# Designing a nanobody against the HAD-like hydrolase P8B7.31

Target, HAD-like hydrolase superfamily protein P8B7.31 from Schizosaccharomyces pombe: MVKNIEFPKCVVFDLDYTLWPLWIDTHVTAPFKPSKNDPGVLIDKYGTEICFYSDITGILQELRNQKVTLCVASRTCAPKYAKQALNLMKVPIDGSLKPAIEFFTYVKAWPGSKMDHFKEIHNESGIDYREMVFFDDESRNREVERLGVTFLEKIKKNSLNILSFLKNHMHG

Starting nanobody (VHH): QLQLVESGGGLVQAGGSMRLSCAASRNIIGYLVGWHRQAPGKQRELVAKILLGFAEYADSVKGRFTISRDNTKNTVYLQMNSLKVEDTAVYYCAAFDVNTEELYWGQGTQVTVSS

The predicted pose of the binder on its target:
């Protein structure tokens, strides 16, 4: 197996407006159930859809293929619903439909400064902070750079599409 | 201020190989890094770019050139195989800070492919 020196050892994602275009604690109402038409889409009590941005699954799949440790760090006031949504949402992983939560080794969700989320991930994984990349849409969470984490503040408003970002920047 | 230093250029015969290096003055893990080239009398063109290990290439170099990075050395590489006379150019490393949108350039390294 080739040692991967090109990818970070760990990538951490915010949930709301990073993986999906909503706040799980205020924009949707449990119970959630899979859509009849698409197992990767959930429907809440009132018919509101919950799904990843269109490019997210592909990014998670490639990072997983490269043996990158994937994590969630979320300030949500509704951690149980966030985890429930990730568990109910079925997406392709290793060639079959599986709960999206299976992408993530650590899911850290609770209100407050993400400094504590990152300290728990570090302590449990043993991964150096400098080997962690964090995607988040809110500048207040940049404080994790003090630990040595690379913070990337939302590459696109409606997508973490790294491939789309590559296509749209550095055109020479 | 990020500084980039290219190295590895020189003279090579057509059909040969060469590896360019771009050493950064600090950690570039969150930067979109690219190789560009400019032949005499031509516009500078993108050759390859890489972000977090995801790479893309210009059509003219696909299958012959490989961009890679070593995050432990703050260095990005361009492996150039099956070189052609038309690959002769000054090769520039560029790094784009995705947060600030600032663009940094190296000084360039000359690659000359002789027939």
């Amino acid at each position: 197996m080739v040692k991967n020196i090109e990818f970070p050892k760990c990538v951490v994602f915010d949930l709301d407006y990073t993986l999906w275009p909503l706040w799980i604690d205020t924009h949707v109402t449990a119970p959630f159930k899979p859509s009849k038409n698409d197992p990767g889409v959930l429907i809440d009590k009132y018919g509101t859809e919950i799904c990843f941005y269109s490019d997210i699954t592909g990014i998670l799949q490639e990072l997983r293929n490269q043996k990158v440790t994937l994590c969630v760090a979320s300030r949500t006031c509704a951690p149980k619903y966030a985890k429930q949504a990730l568990n109910l949402m079925k997406v392709p992983i290793d060639g079959s439909l599986k709960p999206a939560i299976e992408f993530f080794t650590y899911v850290k969700a609770w209100p407050g400064s993400k400094m504590d989320h990152f300290k728990e991930i570090h302590n449990e994984s043993g991964i150096d902070y400098r080997e962690m990349v964090f995607f988040d849409d809110e500048s207040r969470n940049r404080e994790v750079e003090r630990l040595g984490v690379t913070f990337l503040e939302k590459i696109k408003k409606n997508s973490l599409n790294i491939l789309s970002f590559l296509k749209n920047h550095m055109h020479g | 201020q990020l500084q980039l230093v290219e190295s590895g250029g020189g003279l090579v015969q057509a059909g040969g190989s060469m590896r360019l290096s771009c050493a950064a003055s600090r950690n570039i893990i969150g930067y979109l890094v690219g190789w560009h080239r400019q032949a005499p009398g031509k516009q500078r063109e993108l050759v390859a770019k890489i972000l977090l290990g995801f790479a893309e290439y210009a059509d003219s170099v696909k299958g012959r050139f490989t961009i890679s990075r070593d995050n432990t050395k703050n260095t990005v590489y361009l492996q150039m195989n099956s070189l052609k006379v038309e690959d002769t150019a000054v090769y520039y490393c560029a790094a784009f800070d995705v947060n600030t949108e600032e663009l940094y350039w190296g000084q360039g390294t000359q690659v000359t492919v002789s027939s």

The target site combines an N-terminal loop (Ile5 to Pro8), hydrophobic strand residues (Val133, Phe135, Leu152) and a helical face (Ile162, Phe165, Leu166), with charged residues such as Arg142, Glu153 and Lys154 alongside. The nanobody engages it with all three complementarity-determining loops, CDR1 to CDR3, and with framework residues 69 to 71. Numbering is sequential along each chain and follows no antibody scheme.

All structures here, and all effects on binding, are computed rather than measured. Each mutant is made from the baseline, the best design so far, and compared with it. Substitutions are always in the nanobody.

## 1. Glycine 53 to isoleucine

Gly53 in CDR2 forms a backbone-to-backbone hydrogen bond with target Glu6. The mutant ranks far worse and has no reliable bound pose, so the starting design remains the baseline. A bulky, β-branched residue may be unable to fit where the two backbones meet, or to adopt the conformation that glycine allows.

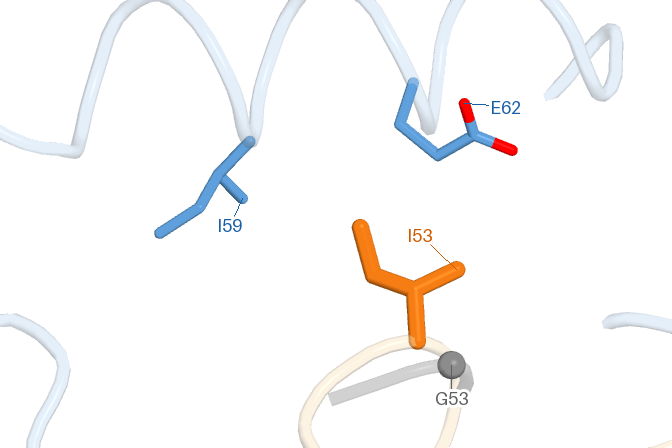
Glycine 53 to isoleucine with target Ile59 and Glu62, the baseline superposed on the mutant's pose (old side chain gray, new orange, target blue). The close-ups each come from a single predicted structure, whose polar contacts are dashed; the text follows the consensus of the predictions, so the two can differ.

## 2. Isoleucine 29 to leucine, leucine 32 to isoleucine, glutamate 102 to alanine

In CDR1, Ile29 rests on target Pro8, Val133 and Thr150, and Leu32 on target Phe165, Leu166, His169 and Met170. Glu102 in CDR3 has no persistent partner.

Predicted affinity rises, and this mutant becomes the baseline. Leu29 keeps the same partners, Ile32 loses target His169, and Ala102 stays unengaged. Nanobody Asn27 and Asn71 gain hydrogen bonds to the backbone of target Arg130 and Phe7, respectively. The reshaped side chains may seat CDR1 better, but no single substitution can be credited.

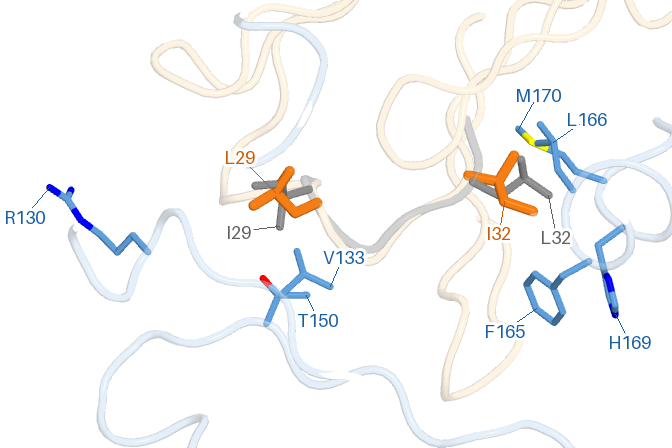
Isoleucine 29 to leucine and leucine 32 to isoleucine, with target Val133, Thr150, Phe165 and Leu166.

## 3. Asparagine 99 to aspartate

Asn99 in CDR3 hydrogen-bonds to the backbone of target Phe151 and Glu153 and lies against Leu152.

The mutant ranks about the same and is not kept. Asp99 forms a salt bridge with target Arg142 but also sits near the negative charge of target Glu153, so attraction and repulsion may roughly cancel.

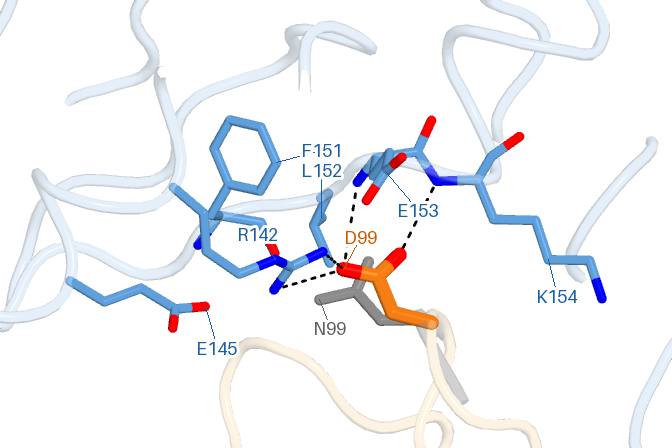
Asparagine 99 to aspartate, with target Arg142, Leu152, Glu153 and Lys154.

## 4. Leucine 29 to glycine, glycine 30 to serine, glutamate 56 to alanine

Leu29 covers target Pro8, Val133 and Thr150, while Gly30 grazes target Thr150 and Leu152. Glu56 in CDR2 lies along target Leu166 and Lys167.

Predicted affinity falls sharply, and the baseline stands. The nanobody shifts, all three new residues make only glancing contact, and Ile32 leaves target Phe165 and Leu166. Losing the leucine's hydrophobic packing is a plausible cause, though the other substitutions may contribute.

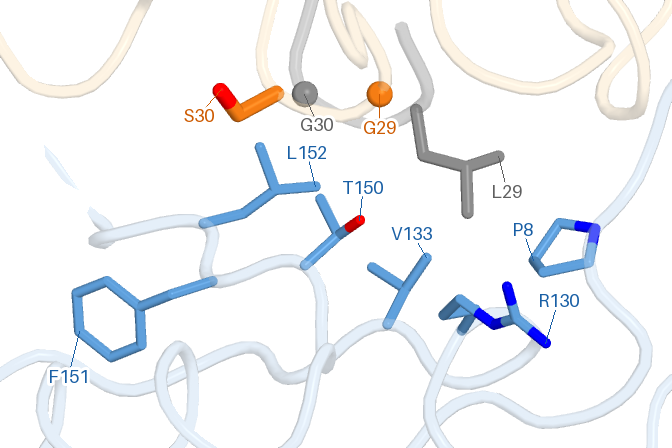
Leucine 29 to glycine and glycine 30 to serine, with target Pro8, Val133, Thr150 and Leu152.

## 5. Isoleucine 32 to methionine, leucine 52 to methionine, alanine 95 to tyrosine

Ile32 contacts target Phe165, Leu166 and Met170. Leu52 in CDR2 sits on target Pro8, Val133 and Phe135, and Ala95 in CDR3 just reaches target Met170.

This mutant is expected to be a much weaker binder and is dropped. Its placement is too uncertain for contacts to explain why. One possibility is that tyrosine does not fit at the base of CDR3.

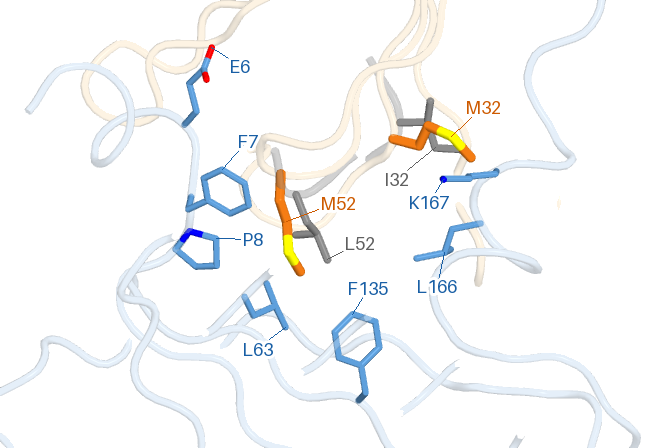
Isoleucine 32 and leucine 52 to methionine, with target Pro8, Phe135 and Leu166.

## 6. Glycine 30 to isoleucine, isoleucine 32 to serine, isoleucine 50 to tyrosine

Gly30 skims target Thr150 and Leu152, and Ile50 in CDR2 skims target Glu6 and Leu166. Ile32 lies against target Phe165, Leu166 and Met170.

The combination ranks far worse, with no dependable pose, and is discarded. It adds bulk at two positions and replaces a hydrophobic contact with a small polar group, any of which could be responsible.

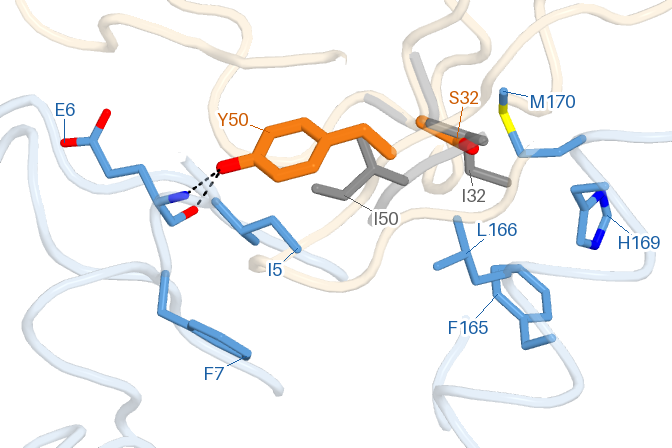
Isoleucine 32 to serine and isoleucine 50 to tyrosine, with target Glu6, Phe165, Leu166 and Met170.

## 7. Alanine 94 to tryptophan, valine 98 to tryptophan, asparagine 99 to glutamate

In CDR3, Ala94 brushes target Met170, Val98 contacts target Leu152 and Phe165, and Asn99 bonds to the target backbone at Phe151 and Glu153.

These substitutions are predicted to weaken binding greatly, so the baseline is unchanged. No trustworthy pose emerges. Two large indole rings may crowd the loop, although their effect cannot be separated from the glutamate's.

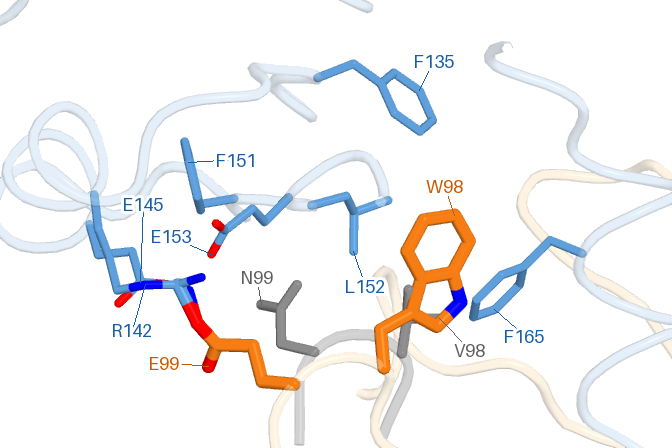
Valine 98 to tryptophan and asparagine 99 to glutamate, with target Arg142, Leu152, Glu153 and Phe165.

## 8. Valine 98 to leucine

Val98 touches both Leu152 on the target's strand and Phe165 on its helix. Predicted affinity is essentially unchanged, and valine stays. The pose shifts: Leu98 retains only target Leu152, while nanobody Lys49 picks up target Phe165. The larger side chain seems to redistribute contacts without net benefit.

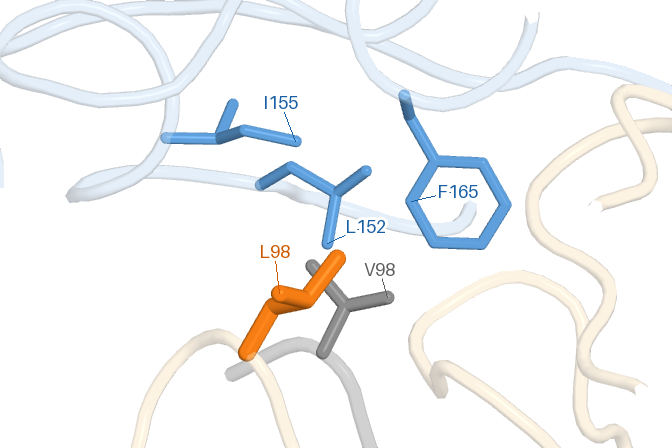
Valine 98 to leucine, with target Leu152, Ile155 and Phe165.

## 9. Glycine 30 to leucine

Gly30 makes only marginal contact with target Thr150 and Leu152. The mutant ranks far worse, cannot be placed with confidence, and is set aside. Because this substitution comes alone, position 30 itself is implicated. Light contact need not mean spare room: CDR1 may require glycine's small size or its backbone freedom.

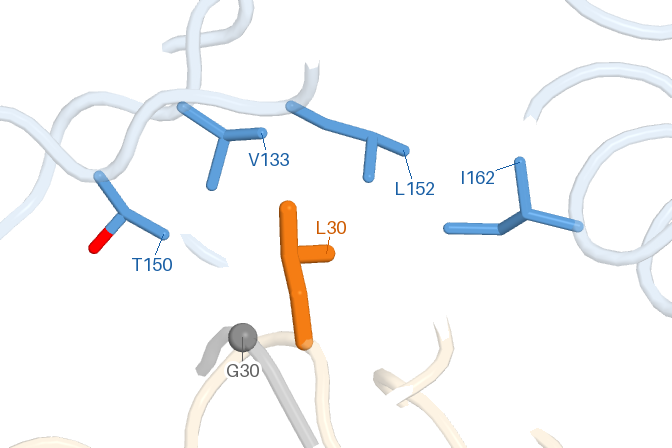
Glycine 30 to leucine, with target Val133, Thr150, Leu152 and Ile162.

## 10. Glycine 30 to leucine, leucine 51 to asparagine, glutamate 56 to glutamine

Gly30 lies near target Thr150 and Leu152. In CDR2, Leu51 contacts target Ile162 and Leu166, and Glu56 contacts target Leu166 and Lys167.

Predicted affinity falls steeply, the pose is uncertain, and the baseline holds. Leu30 alone caused a large predicted loss, so we learn only that the other two substitutions do not rescue it.

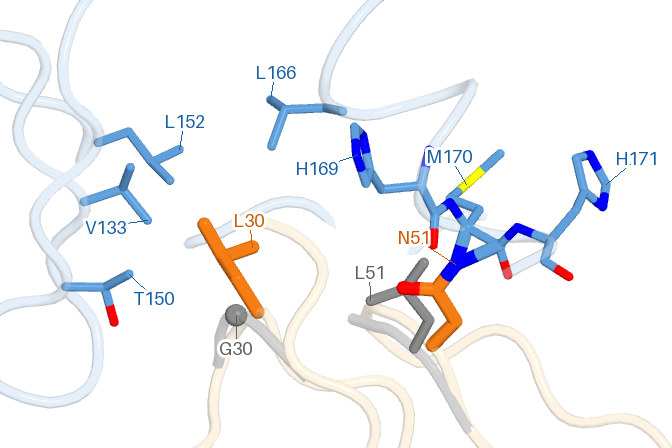
Glycine 30 to leucine and leucine 51 to asparagine, with target Thr150, Leu152 and Leu166, the baseline superposed on the mutant's pose.

## 11. Leucine 52 to tryptophan, glutamate 56 to aspartate, asparagine 99 to aspartate

Leu52 sits on target Pro8, Val133 and Phe135, and Glu56 on target Leu166 and Lys167. Asn99 bonds to the backbone of target Phe151 and Glu153.

The mutant ranks better and becomes the baseline. Trp52 keeps the leucine's partners and also reaches target Phe7 and Leu63. Asp99 forms a salt bridge with target Arg142, while Asp56 has no lasting contact. Since Asp99 alone was neutral, fuller occupation of the hydrophobic pocket by tryptophan is an attractive explanation, but this mutant does not isolate it.

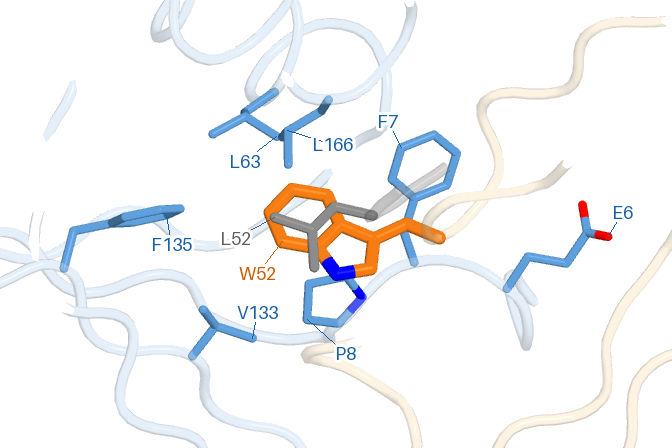
Leucine 52 to tryptophan, with target Phe7, Pro8, Leu63, Val133 and Phe135.

## 12. Tryptophan 52 to phenylalanine

Trp52 spans target Phe7, Pro8, Leu63, Val133 and Phe135. The substitution is predicted to weaken binding, so tryptophan is retained. Phe52 still meets target Phe7, Pro8 and Val133 but misses Leu63 and Phe135. This single change suggests that an aromatic ring is not enough, and that the pocket rewards the reach of the larger indole.

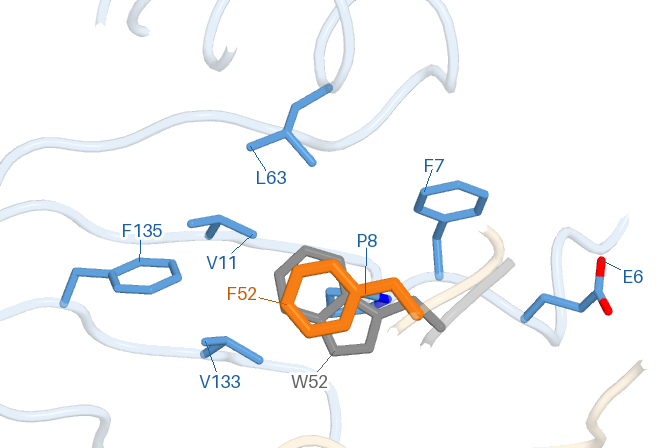
Tryptophan 52 to phenylalanine, with target Phe7, Pro8, Leu63, Val133 and Phe135.

## 13. Isoleucine 28 to valine, tryptophan 52 to leucine, aspartate 99 to asparagine

Ile28 in CDR1 has no regular partner. Trp52 occupies the pocket, and Asp99 engages target Arg142, Leu152 and Glu153.

This mutant ranks worse and is not carried forward. In a shifted pose, Leu52 holds only target Val133 and Phe135, Asn99 makes backbone hydrogen bonds but no salt bridge, and Val28 is unengaged. The result fits a preference for tryptophan at 52, though the other changes may share the cost.

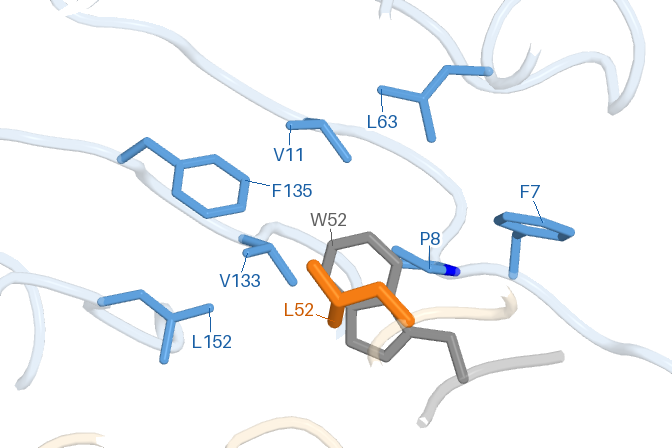
Tryptophan 52 to leucine, with target Phe7, Leu63, Val133 and Phe135.

## 14. Phenylalanine 96 to glutamate

Phe96 in CDR3 touched target Phe165, His169 and Met170 in the starting design, but has no consistent contact in the current baseline.

The mutant is expected to be a stronger binder and becomes the baseline. Glu96 has no consistent partner either, so direct contacts do not explain the gain. Nearby, Val98 now meets target Asn158, and Asp99 gains hydrogen bonds with target Lys154. The substitution may act indirectly, by changing how CDR3 sits.

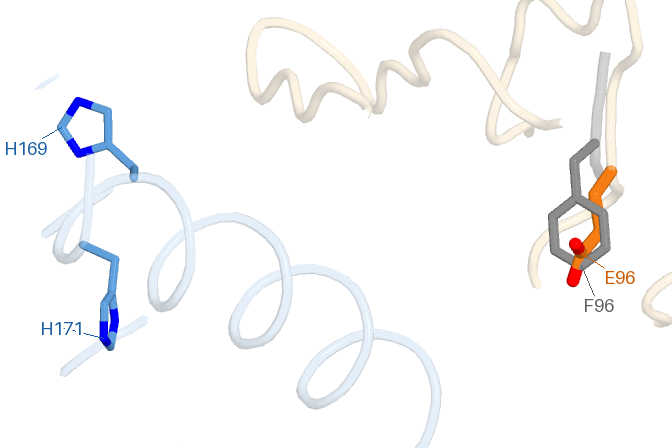
Phenylalanine 96 to glutamate, with target His169 and His171.

## 15. Lysine 49 to tyrosine, tryptophan 52 to lysine, phenylalanine 54 to arginine

In CDR2, Lys49 leans on target Phe165, and Trp52 fills its pocket, now including target Ile162. Phe54 contacts target Phe7, Glu62, Ile162, Phe165 and Leu166.

Predicted affinity falls sharply, with no credible pose, and the baseline stays. A likely reason is that positive charges replace two aromatic rings on a largely nonpolar surface, where burying charge is costly.

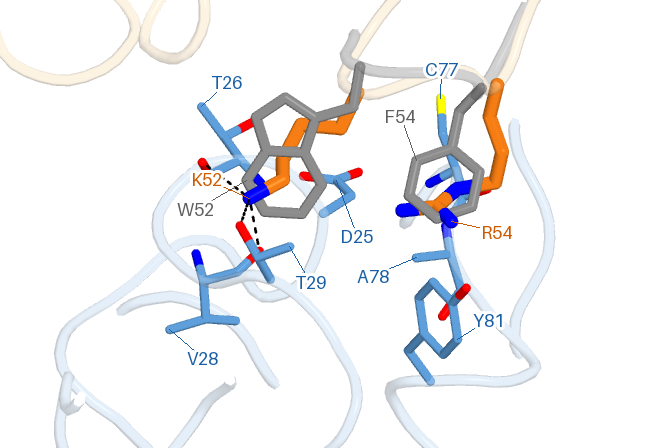
Tryptophan 52 to lysine and phenylalanine 54 to arginine, with target Asp25, Thr26 and Tyr81, the baseline superposed on the mutant's pose.

## 16. Leucine 29 to glycine, glycine 30 to serine, tryptophan 52 to phenylalanine

Leu29 contacts target Pro8, Glu131, Val133 and Thr150. Gly30 grazes target Thr150 and Leu152, and Trp52 sits in the adjoining pocket.

The mutant ranks far worse and is rejected, leaving no reliable contacts to inspect. Leu29 and Trp52 share target Pro8 and Val133, so shrinking both may strip the packing from one continuous patch. Ser30 could add to the loss.

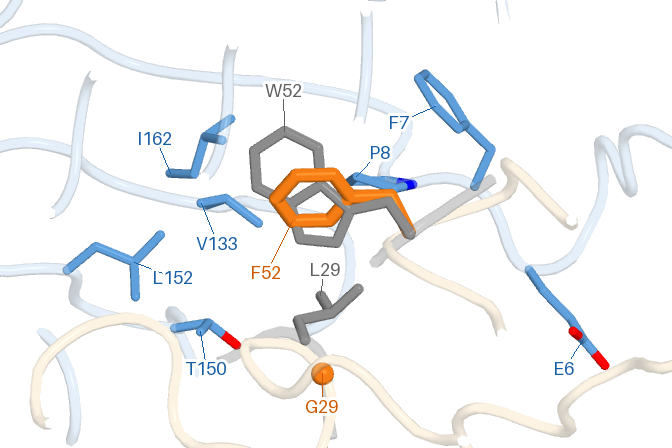
Leucine 29 to glycine and tryptophan 52 to phenylalanine, with target Phe7, Pro8, Val133 and Thr150.

## 17. Lysine 49 to tyrosine, tryptophan 52 to phenylalanine, aspartate 99 to glutamate

Lys49 touches target Phe165, and Trp52 fills the pocket. Asp99 hydrogen-bonds with target Glu153, Lys154, Lys157 and Asn158.

The set is predicted to weaken binding greatly and is not adopted. The pose shifts, with Tyr49 hydrogen-bonding to target His169 and Phe52 trading target Phe7, Leu63 and Ile162 for Leu152 and Leu166. Glu99 pairs with target Arg142, but lies near the like charge of Glu153 and loses the bonds to Lys154, Lys157 and Asn158. The new contacts apparently cannot offset poorer pocket filling and a thinner hydrogen-bond network.

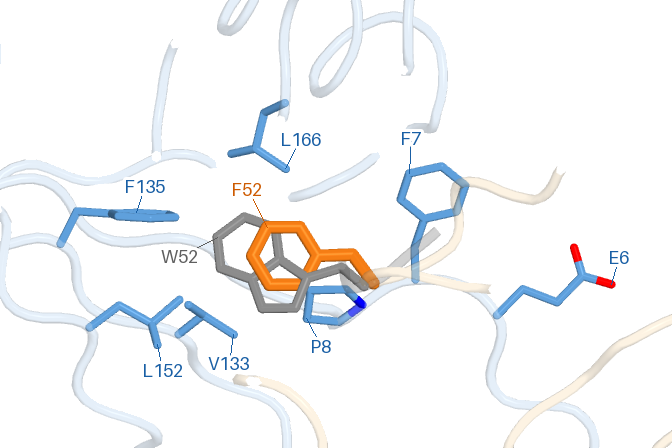
Tryptophan 52 to phenylalanine, with target Phe7, Val133, Phe135, Leu152 and Leu166.

## What this target wants from a binder

The best design is mutant 14, which ranks far better than the start and has a confidently modelled interface. It carries Leu29, Ile32, Trp52, Asp56, Glu96, Asp99 and Ala102.

Its sequence: QLQLVESGGGLVQAGGSMRLSCAASRNILGYIVGWHRQAPGKQRELVAKILWGFADYADSVKGRFTISRDNTKNTVYLQMNSLKVEDTAVYYCAAEDVDTEALYWGQGTQVTVSS

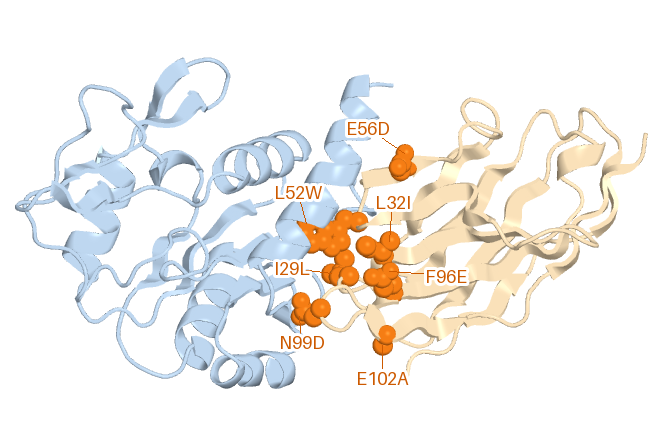
The final complex, with the target pale blue, the nanobody pale orange and side chains that differ from the start as orange spheres.

The predictions favor a hydrophobic core built around nanobody position 52, where tryptophan spans target Phe7, Pro8, Leu63, Val133, Phe135 and Ile162. Nanobody Leu29 extends this patch, while Leu51 and Phe54 cover the target helix around Phe165, although none of these three was tested alone.

Around that core, the favored design relies on hydrogen bonds. Nanobody Asn71 holds the backbone of the target's N-terminal loop, and Asp99 bonds along target Glu153 to Asn158. A salt bridge from position 99 to target Arg142 brings no predicted gain by itself and is absent from the best design. Valine and leucine serve about equally at 98, and glutamate is preferred to a phenylalanine that has lost its contacts at 96.

The predictions argue most directly against bulky replacements for nanobody Gly30 and Gly53, and against a smaller side chain at 52. They also disfavor combinations that remove the side chain at 29, put positive charges at 52 and 54, or load CDR3 with large aromatic rings.